# Substitutions in a minibinder against a Gemmatimonas outer membrane protein

The target is an outer membrane protein from Gemmatimonas.

Target sequence: MIARFARFAAAAALVAALPLTASAQFAKGDRVGTVNFMTGGDYNGSGVGVQAEWGILPIGKATLGIGGFVGYQSDSETYGTFKASNSVMPFMAIGNVHFPIASQPKLDLYAGASVGIIRVSWDSNVPAAYNVDGSDTDTGFGIQGGARYWFGSKLGLNGQIGIGDIPLLHAGLSLKF

Starting binder: DSEKRRERRKKFIALARKLVRLAALLEKRVANGKPPPVLEMRMDDPDMPSYYVRTPDGKEYTMEEALEMLEEEEAR

Predicted complex (target, then binder):
């Protein structure tokens, strides 16, 4: 009886220890790539974005990450044979502070800001005499908050909410590399 | 000013959408054999074009007024 419980307890301890060491929070030296579907925000529509983030500095129990983000978001409306479209391409440096939650070791929460360049375009197939097609390249800024949930040592989910010149909602996959 | 710049490009995005709505409604009128109104572009504001629709009876409407009138006509 007692020997069987000891063997089950040892096996449970080994299983419980493996995910914590492999899927831990965001720390100095970590490198995370993320691919997200994105939607909403000031320019509406949908798109995809990719980012890379490096853990660079512990701040108490939290960790500062820096990285880059590039996206493409488009929206359009069609009336009969006529179509108007707009697109936004953000090229952003990102800075996030990651907060570990001791009771949830697979969960990585973060909040931060983004700064960079956006390219906004708008076009239509209205005849050239009346057309207002154009583009604008400007500085961009955003504030974001999000979470990653790590299934194992390498693969996780990402969800993010942003305001400013970044899309409102992001959802996708993260990989440690 | 970066706030004015953001508002300006958002205004252009909205304007492009209104133009395609108007163009589609005018195309339907021509297809139904109705006299086409004249679309005029004016640069009263040097930074932003304004659009007006003149009907065959000589009355002039802003683009917004013309859209409202033509969309109500379609709904009947």
């Amino acid at each position: 009886m007692i020997a069987r419980f000891a063997r089950f307890a040892a096996a449970a301890a080994l299983v419980a220890a493996l995910p914590l060491t492999a899927s831990a929070q965001f720390a100095k030296g970590d490198r995370v790539g993320t691919v997200n579907f994105m939607t909403g925000g000031d320019y509406n529509g949908s798109g995809v974005g990719v980012q890379a983030e490096w853990g660079i500095l512990p701040i108490g129990k939290a960790t500062l990450g820096i990285g880059g983000f590039v996206g493409y978001q488009s929206d359009s409306e069609t009336y009969g044979t006529f179509k108007a479209s707009n697109s936004v391409m953000p090229f952003m440096a990102i800075g996030n502070v990651h907060f570990p939650i001791a009771s949830q070791p697979k969960l990585d929460l973060y909040a931060g800001a983004s700064v960079g360049i956006i390219r906004v375009s708008w076009d239509s197939n209205v005849p050239a005499a009346y057309n207002v097609d154009g583009s604008d390249t400007d500085t961009g800024f955003g504030i974001q908050g999000g979470a990653r949930y790590w299934f194992g040592s390498k693969l996780g989910l990402n969800g993010q909410i942003g305001i400013g010149d970044i899309p409102l909602l992001h959802a996708g996959l993260s990989l440690k590399f | 000013d970066s706030e004015k710049r953001r508002e300006r490009r958002k205004k252009f995005i909205a304007l492009a959408r209104k133009l395609v709505r108007l163009a589609a409604l005018l195309e339907k009128r021509v297809a139904n054999g109705k006299p086409p109104p004249v679309l005029e572009m004016r640069m009263d504001d040097p930074d932003m074009p304004s659009y007006y629709v003149r009907t065959p009876d000589g009355k002039e409407y802003t683009m917004e007024e013309a859209l409202e009138m033509l969309e109500e006509e379609e709904a009947r």

All structures and binding effects described here come from computation, and none has been measured.

## The first helix and the target's strands and loops

Round 1 introduces V20Y and E27M into the binder's first helix. V20 rests against target Y79, F82, K83, A84 and V126, while E27 hydrogen-bonds to target T81 and lies against F82. The pair is strongly disfavored by the calculation. Y20 reaches toward target D123, S124, N131 and V132 and hydrogen-bonds to D133, but leaves F82 and K83. M27 gives up the T81 bond, and binder R5 loses target D136 and T137. The tyrosine may be too bulky for this site, although the methionine could share the blame.

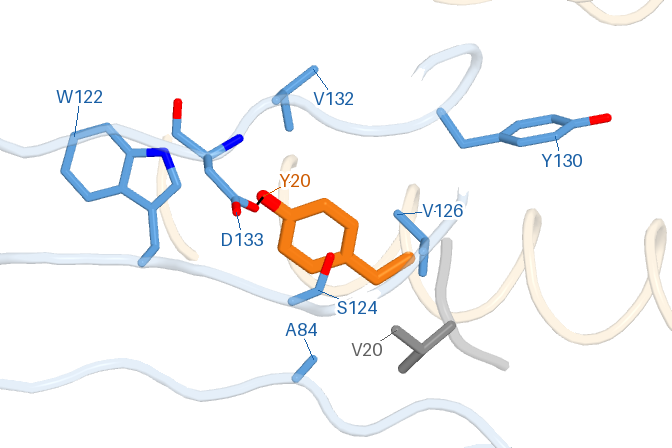
V20Y is shown near target A84, V126, V132 and D133, with the old side chain gray, the new one orange and target residues blue. Each close-up shows one of several predicted models, with close polar atoms joined by dashes; some don't hold up in repeat predictions, and the text doesn't count them.

Round 2 applies I13Y and E27S to the starting design, which is still the incumbent. Binder I13 sits against target Y43, N86 and W122, and E27 meets T81 and F82. Predicted binding is essentially unchanged, and neither substitution is kept. The pose shifts, with Y13 exchanging target W122 for V88 and V120, and S27 touching F82 and V126 without bonding to T81. Binder R5 again loses D136 and T137, while R6 picks up target G164. The gains and losses plausibly cancel.

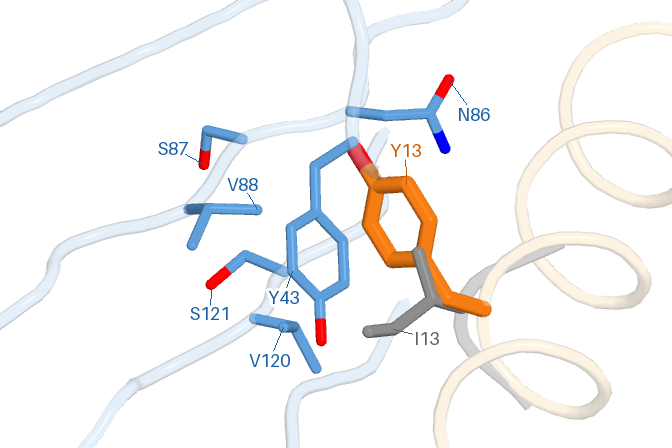
I13Y is shown with target Y43, N86, V88 and V120, with the old binder superimposed on the new pose.

## The acidic patches and the neighboring aromatic surface

Round 3 tests R6K and K34L. Binder R6 forms a salt bridge with target D165, whereas K34 lies in a loop with no persistent target contact. The calculation shows no real preference, so the incumbent stands. K6 keeps the D165 bridge and adds one to target D42, and L34 stays clear of the target. Either positive side chain appears to suit position 6.

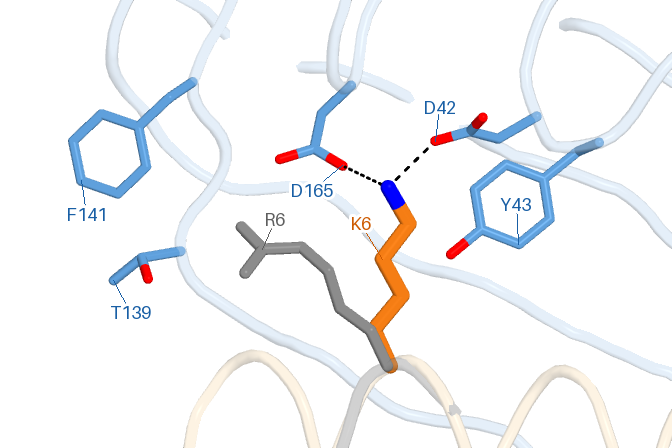
R6K is shown with target D42, Y43 and D165.

In round 4, R6K is combined with V20E, replacing the binder arginine that pairs with target D165 and the valine beside Y79, F82 and V126. This variant is predicted to bind far more weakly. It has no reliable modelled pose, so its contacts cannot be read. Because R6K was tolerated in round 3, V20E is the likely cause. A carboxylate would be costly to bury against this largely nonpolar patch, and target E77 nearby may repel it.

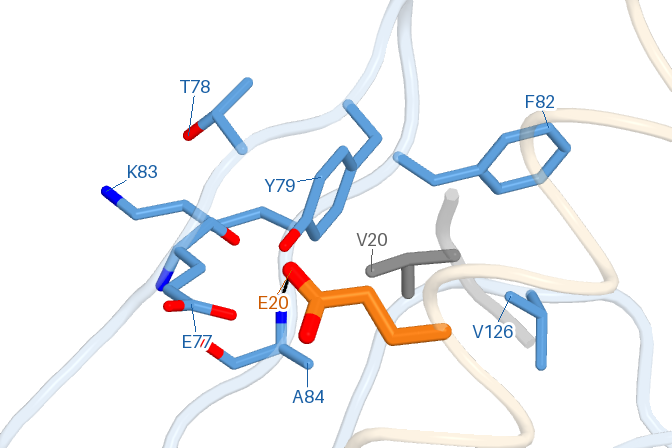
V20E is shown with target E77, Y79, F82 and V126.

Round 5 makes R5F and E27Y. Binder R5 forms salt bridges with target D136 and D138 and a hydrogen bond to the T137 backbone, and E27 bonds to T81. Predicted affinity falls sharply. F5 still lies against the aspartates and Y27 against F82, but the polar bonds of both positions are gone. A phenyl ring cannot compensate the aspartates' charge, which offers one explanation, though the two substitutions are not separated.

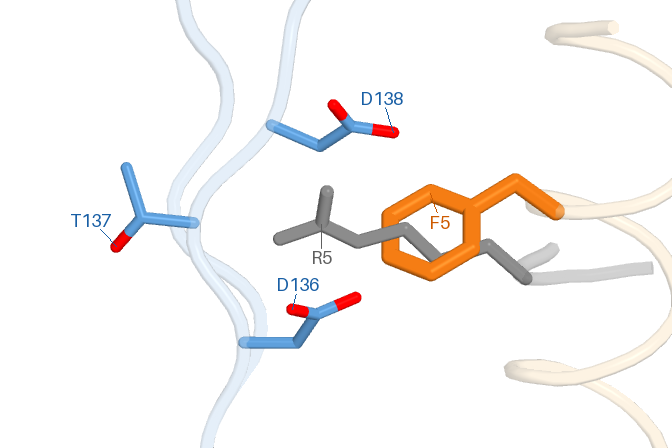
R5F is shown with target D136, T137 and D138.

Round 6 pairs I13F with R17K. Binder I13 touches target Y43, N86 and W122, and R17 forms salt bridges with D75 and E77 and a hydrogen bond to N86. The result is expected to be a much weaker binder. F13 retains the isoleucine's partners and adds target V120. K17 keeps the D75 bridge and the N86 bond but loses the E77 bridge, and binder R5 slips from D136 and T137. These contacts do not readily explain so large a loss, particularly as position 13 accepted a ring in round 2.

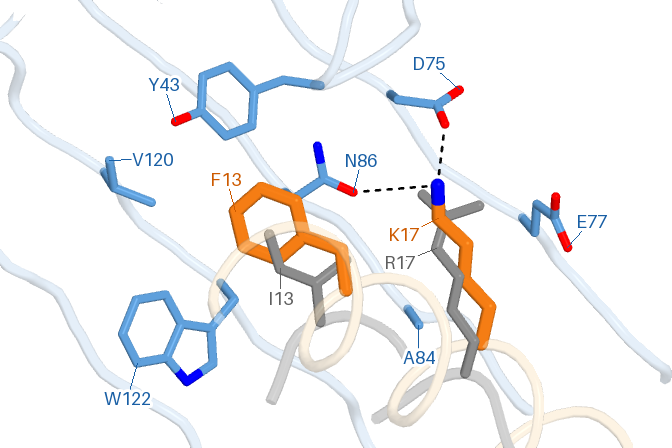
R17K and I13F are shown with target Y43, D75, E77, N86 and W122.

Round 7 introduces R17N and P49D, changing the binder arginine paired with target D75 and E77 and a loop proline that only grazes V132. Predicted binding is much weaker. N17 touches E77 but makes no salt bridge and no bond to N86. D49 has no lasting target contact, and binder F12 loses V132. A short, neutral side chain probably serves this acidic patch poorly, although removing the proline may also disturb the binder's loop.

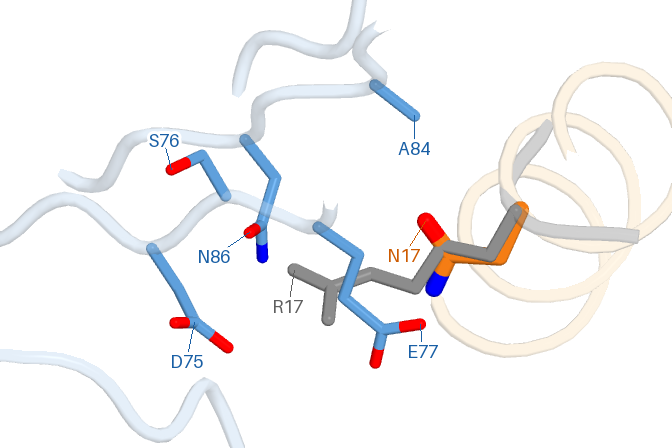
R17N is shown with target D75, E77 and N86.

The substitutions in round 8 are R5H and A24L. Binder R5 engages target D136, T137 and D138, and A24 sits against Y79. The calculation disfavors the combination. H5 hydrogen-bonds to D136 and touches D138, but being mostly uncharged, it forms no salt bridge. L24 extends to target G80, while binder E27 loses its T81 bond and Y51 loses Y130. Lost charge pairing and crowding near Y79 could both contribute.

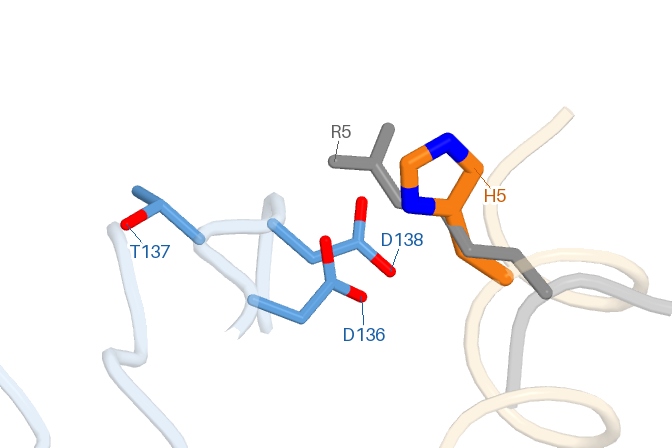
R5H is shown with target D136, T137 and D138.

## The surface around target W122

Round 9 brings together R9I and A16M. Binder R9 lies across target V120 and W122, hydrogen-bonds to Y43 and forms salt bridges with D136 and D138. A16 makes only glancing contact with A84 and V132. Predicted affinity holds about level, and the pair is not retained. I9 keeps the nonpolar packing but none of the polar bonds. M16 fills space against target A84, S85, W122, D123, S124 and V132, and binder S2 and R6 take up bonds to D138. These additions may offset what the arginine supplied.

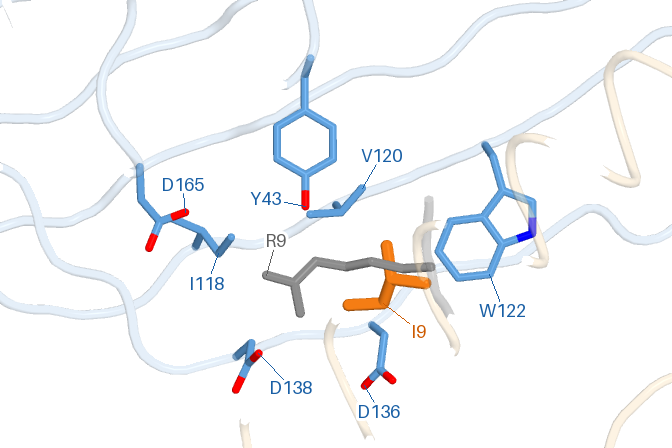
R9I is shown with target Y43, V120, W122, D136 and D138.

Round 10 tests A16N and V20A, one helical turn apart. Binder A16 scarcely reaches target A84 and V132, while V20 contacts Y79, F82, K83, A84 and V126. The variant is predicted to bind more tightly and becomes the incumbent. N16 hydrogen-bonds to the backbone of target S85 and D123 and lies against W122 and V132. A20 touches only Y79, and binder R17 now meets A84. An asparagine amide can both donate and accept hydrogen bonds, which suits exposed backbone, and the smaller alanine may let the helix settle closer. Neither substitution is tested alone, so the gain belongs to the pair.

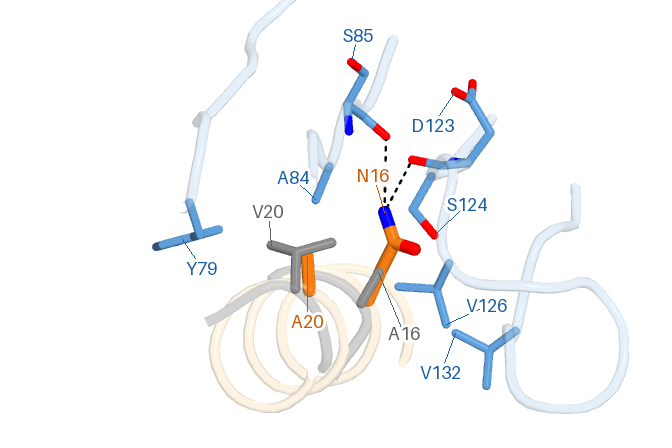
V20A and A16N are shown with target Y79, A84, S85, D123 and V132.

Round 11 adds R5K and L15Y to this new incumbent. Binder R5 bridges target D136 and D138, and L15 rests on V132. Predicted affinity falls. K5 keeps the D136 bridge and the T137 backbone bond but loses the D138 bridge. Y15 still touches V132, while neighboring N16 abandons the S85 and D123 backbone for bonds to target V132 and D133. Lysine may span the aspartates less well than arginine's broad guanidinium group, or the tyrosine may displace N16.

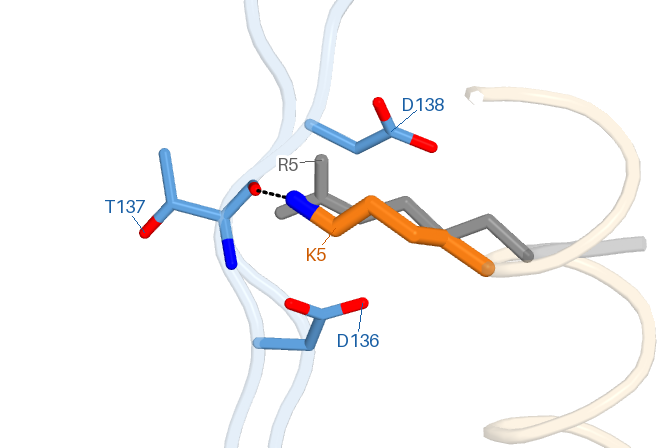
R5K is shown with target D136, T137 and D138.

## The periphery and the polar contacts of the first helix

Round 12 makes R29H in the binder's first helix and E74A in its second. Neither original residue has a sustained contact with the target. The pair is favored by the calculation and is carried forward alongside A16N and V20A. H29 and A74 also stay out of the interface, so contacts do not account for the gain. An effect on the binder's own fold is possible but unproven.

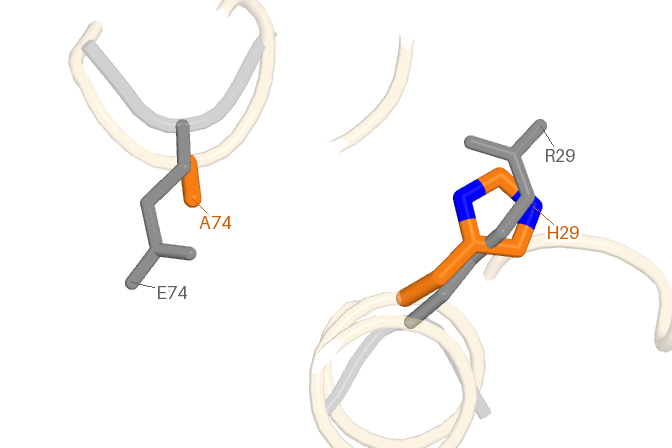
R29H and E74A are shown, with no target residue near enough to be drawn.

Round 13 combines S2H with R17K. Binder S2 has no regular partner, and in the current incumbent R17 bridges target D75, touches A84 and bonds to N86. Predicted binding is about as strong as before, and the incumbent is retained. H2 hydrogen-bonds to target D138, while K17 bridges both D75 and E77 but lacks the N86 bond. Lysine thus seems workable here, suggesting that the loss in round 6 depended on I13F or on the surrounding sequence.

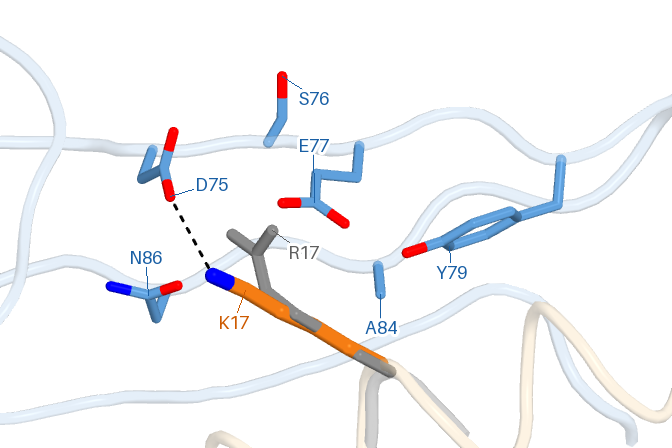
R17K is shown with target D75, E77, A84 and N86.

In round 14, S2H is paired with E27D. Binder S2 is free of steady contacts, and E27 meets target T81 and F82. The calculation barely distinguishes the variant from the incumbent, so it is set aside. H2 bonds to target D138 and the T139 backbone, and the shorter D27 keeps F82 but not the T81 bond. Binder R6 and R9 gain salt bridges to target D42 and D165, respectively. Such exposed polar bonds compete with water and may be worth little.

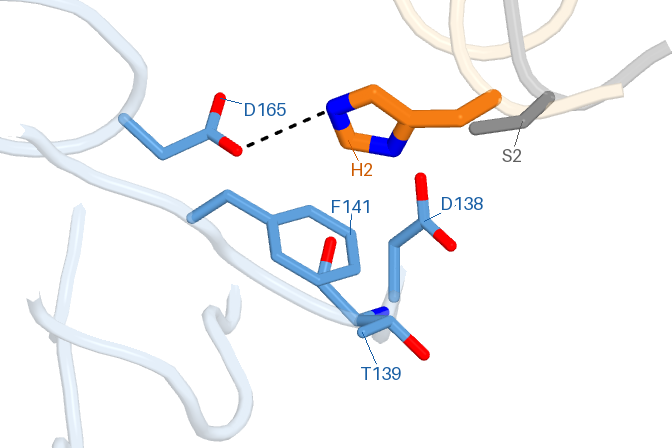
S2H is shown with target D138, T139 and D165.

## Target D42 and the Y130 loop

Round 15 introduces K10R and L19F. Binder K10 forms a salt bridge with target D42, and L19 lies against N131 and V132. The variant is expected to be a weaker binder, and the incumbent stays. R10 makes no stable target contact despite keeping the charge. F19 touches Y130 and V132, while binder Y51 loses both its packing and its backbone hydrogen bond with Y130, and N16 loses V132. The ring may compete with Y51 for this loop, but the missing D42 bridge could matter as well.

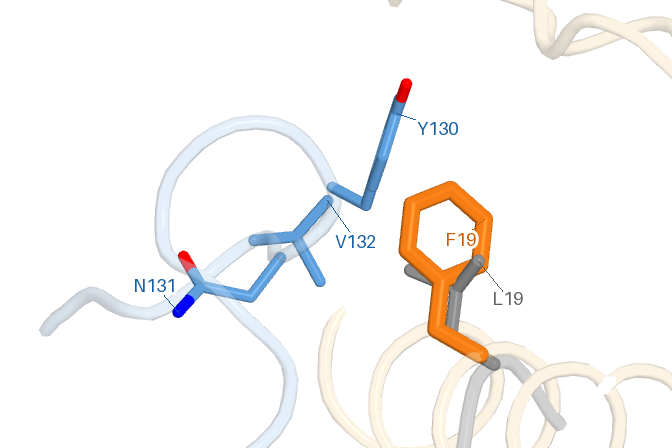
L19F is shown with target Y130, N131 and V132.

## The resulting interface and its preferences

The best design overall carries A16N, V20A, R29H and E74A. It has a confidently modelled interface and is predicted to bind more tightly than the starting design.

Final binder: DSEKRRERRKKFIALNRKLARLAALLEKHVANGKPPPVLEMRMDDPDMPSYYVRTPDGKEYTMEEALEMLEEEAAR

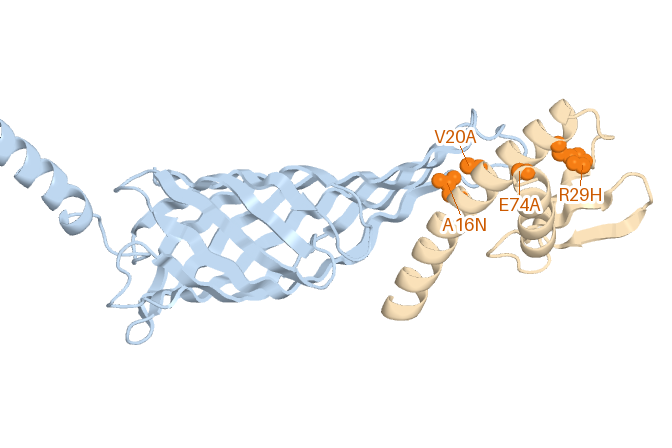
The whole final complex is shown with the target pale blue, the binder pale orange and side chains that differ from the start as orange spheres.

The predictions favor a helix that presents positive side chains to the target's acidic patches, although every comparison here involves paired substitutions. Arginine is preferred at binder position 5, facing target D136 and D138, since each variant replacing it has weaker predicted binding. Position 6, facing D165, accepts arginine or lysine, and position 17, facing D75 and E77, appears to need a long positive side chain. K10 is best left paired with D42. R9 combines packing with salt bridges, though isoleucine is tolerated there alongside M16.

Near the middle of the helix, the calculation favors asparagine at 16, bonded to the target's S85 and D123 backbone, together with alanine at 20 against Y79. Binder F12, I13, L15 and L19 supply nonpolar packing around target W122 and V132, while L39 and Y51 hold Y130. Position 27 tolerates serine or aspartate in the pairs tested, and the peripheral H29 and A74 are favored together for no evident reason.

The predictions argue against a large ring or a negative charge at position 20, against removing the charge at 5 or 17, and more tentatively against added bulk at 15, 19 or 24. Extra contacts alone do not ensure stronger predicted binding, especially when existing ones are displaced.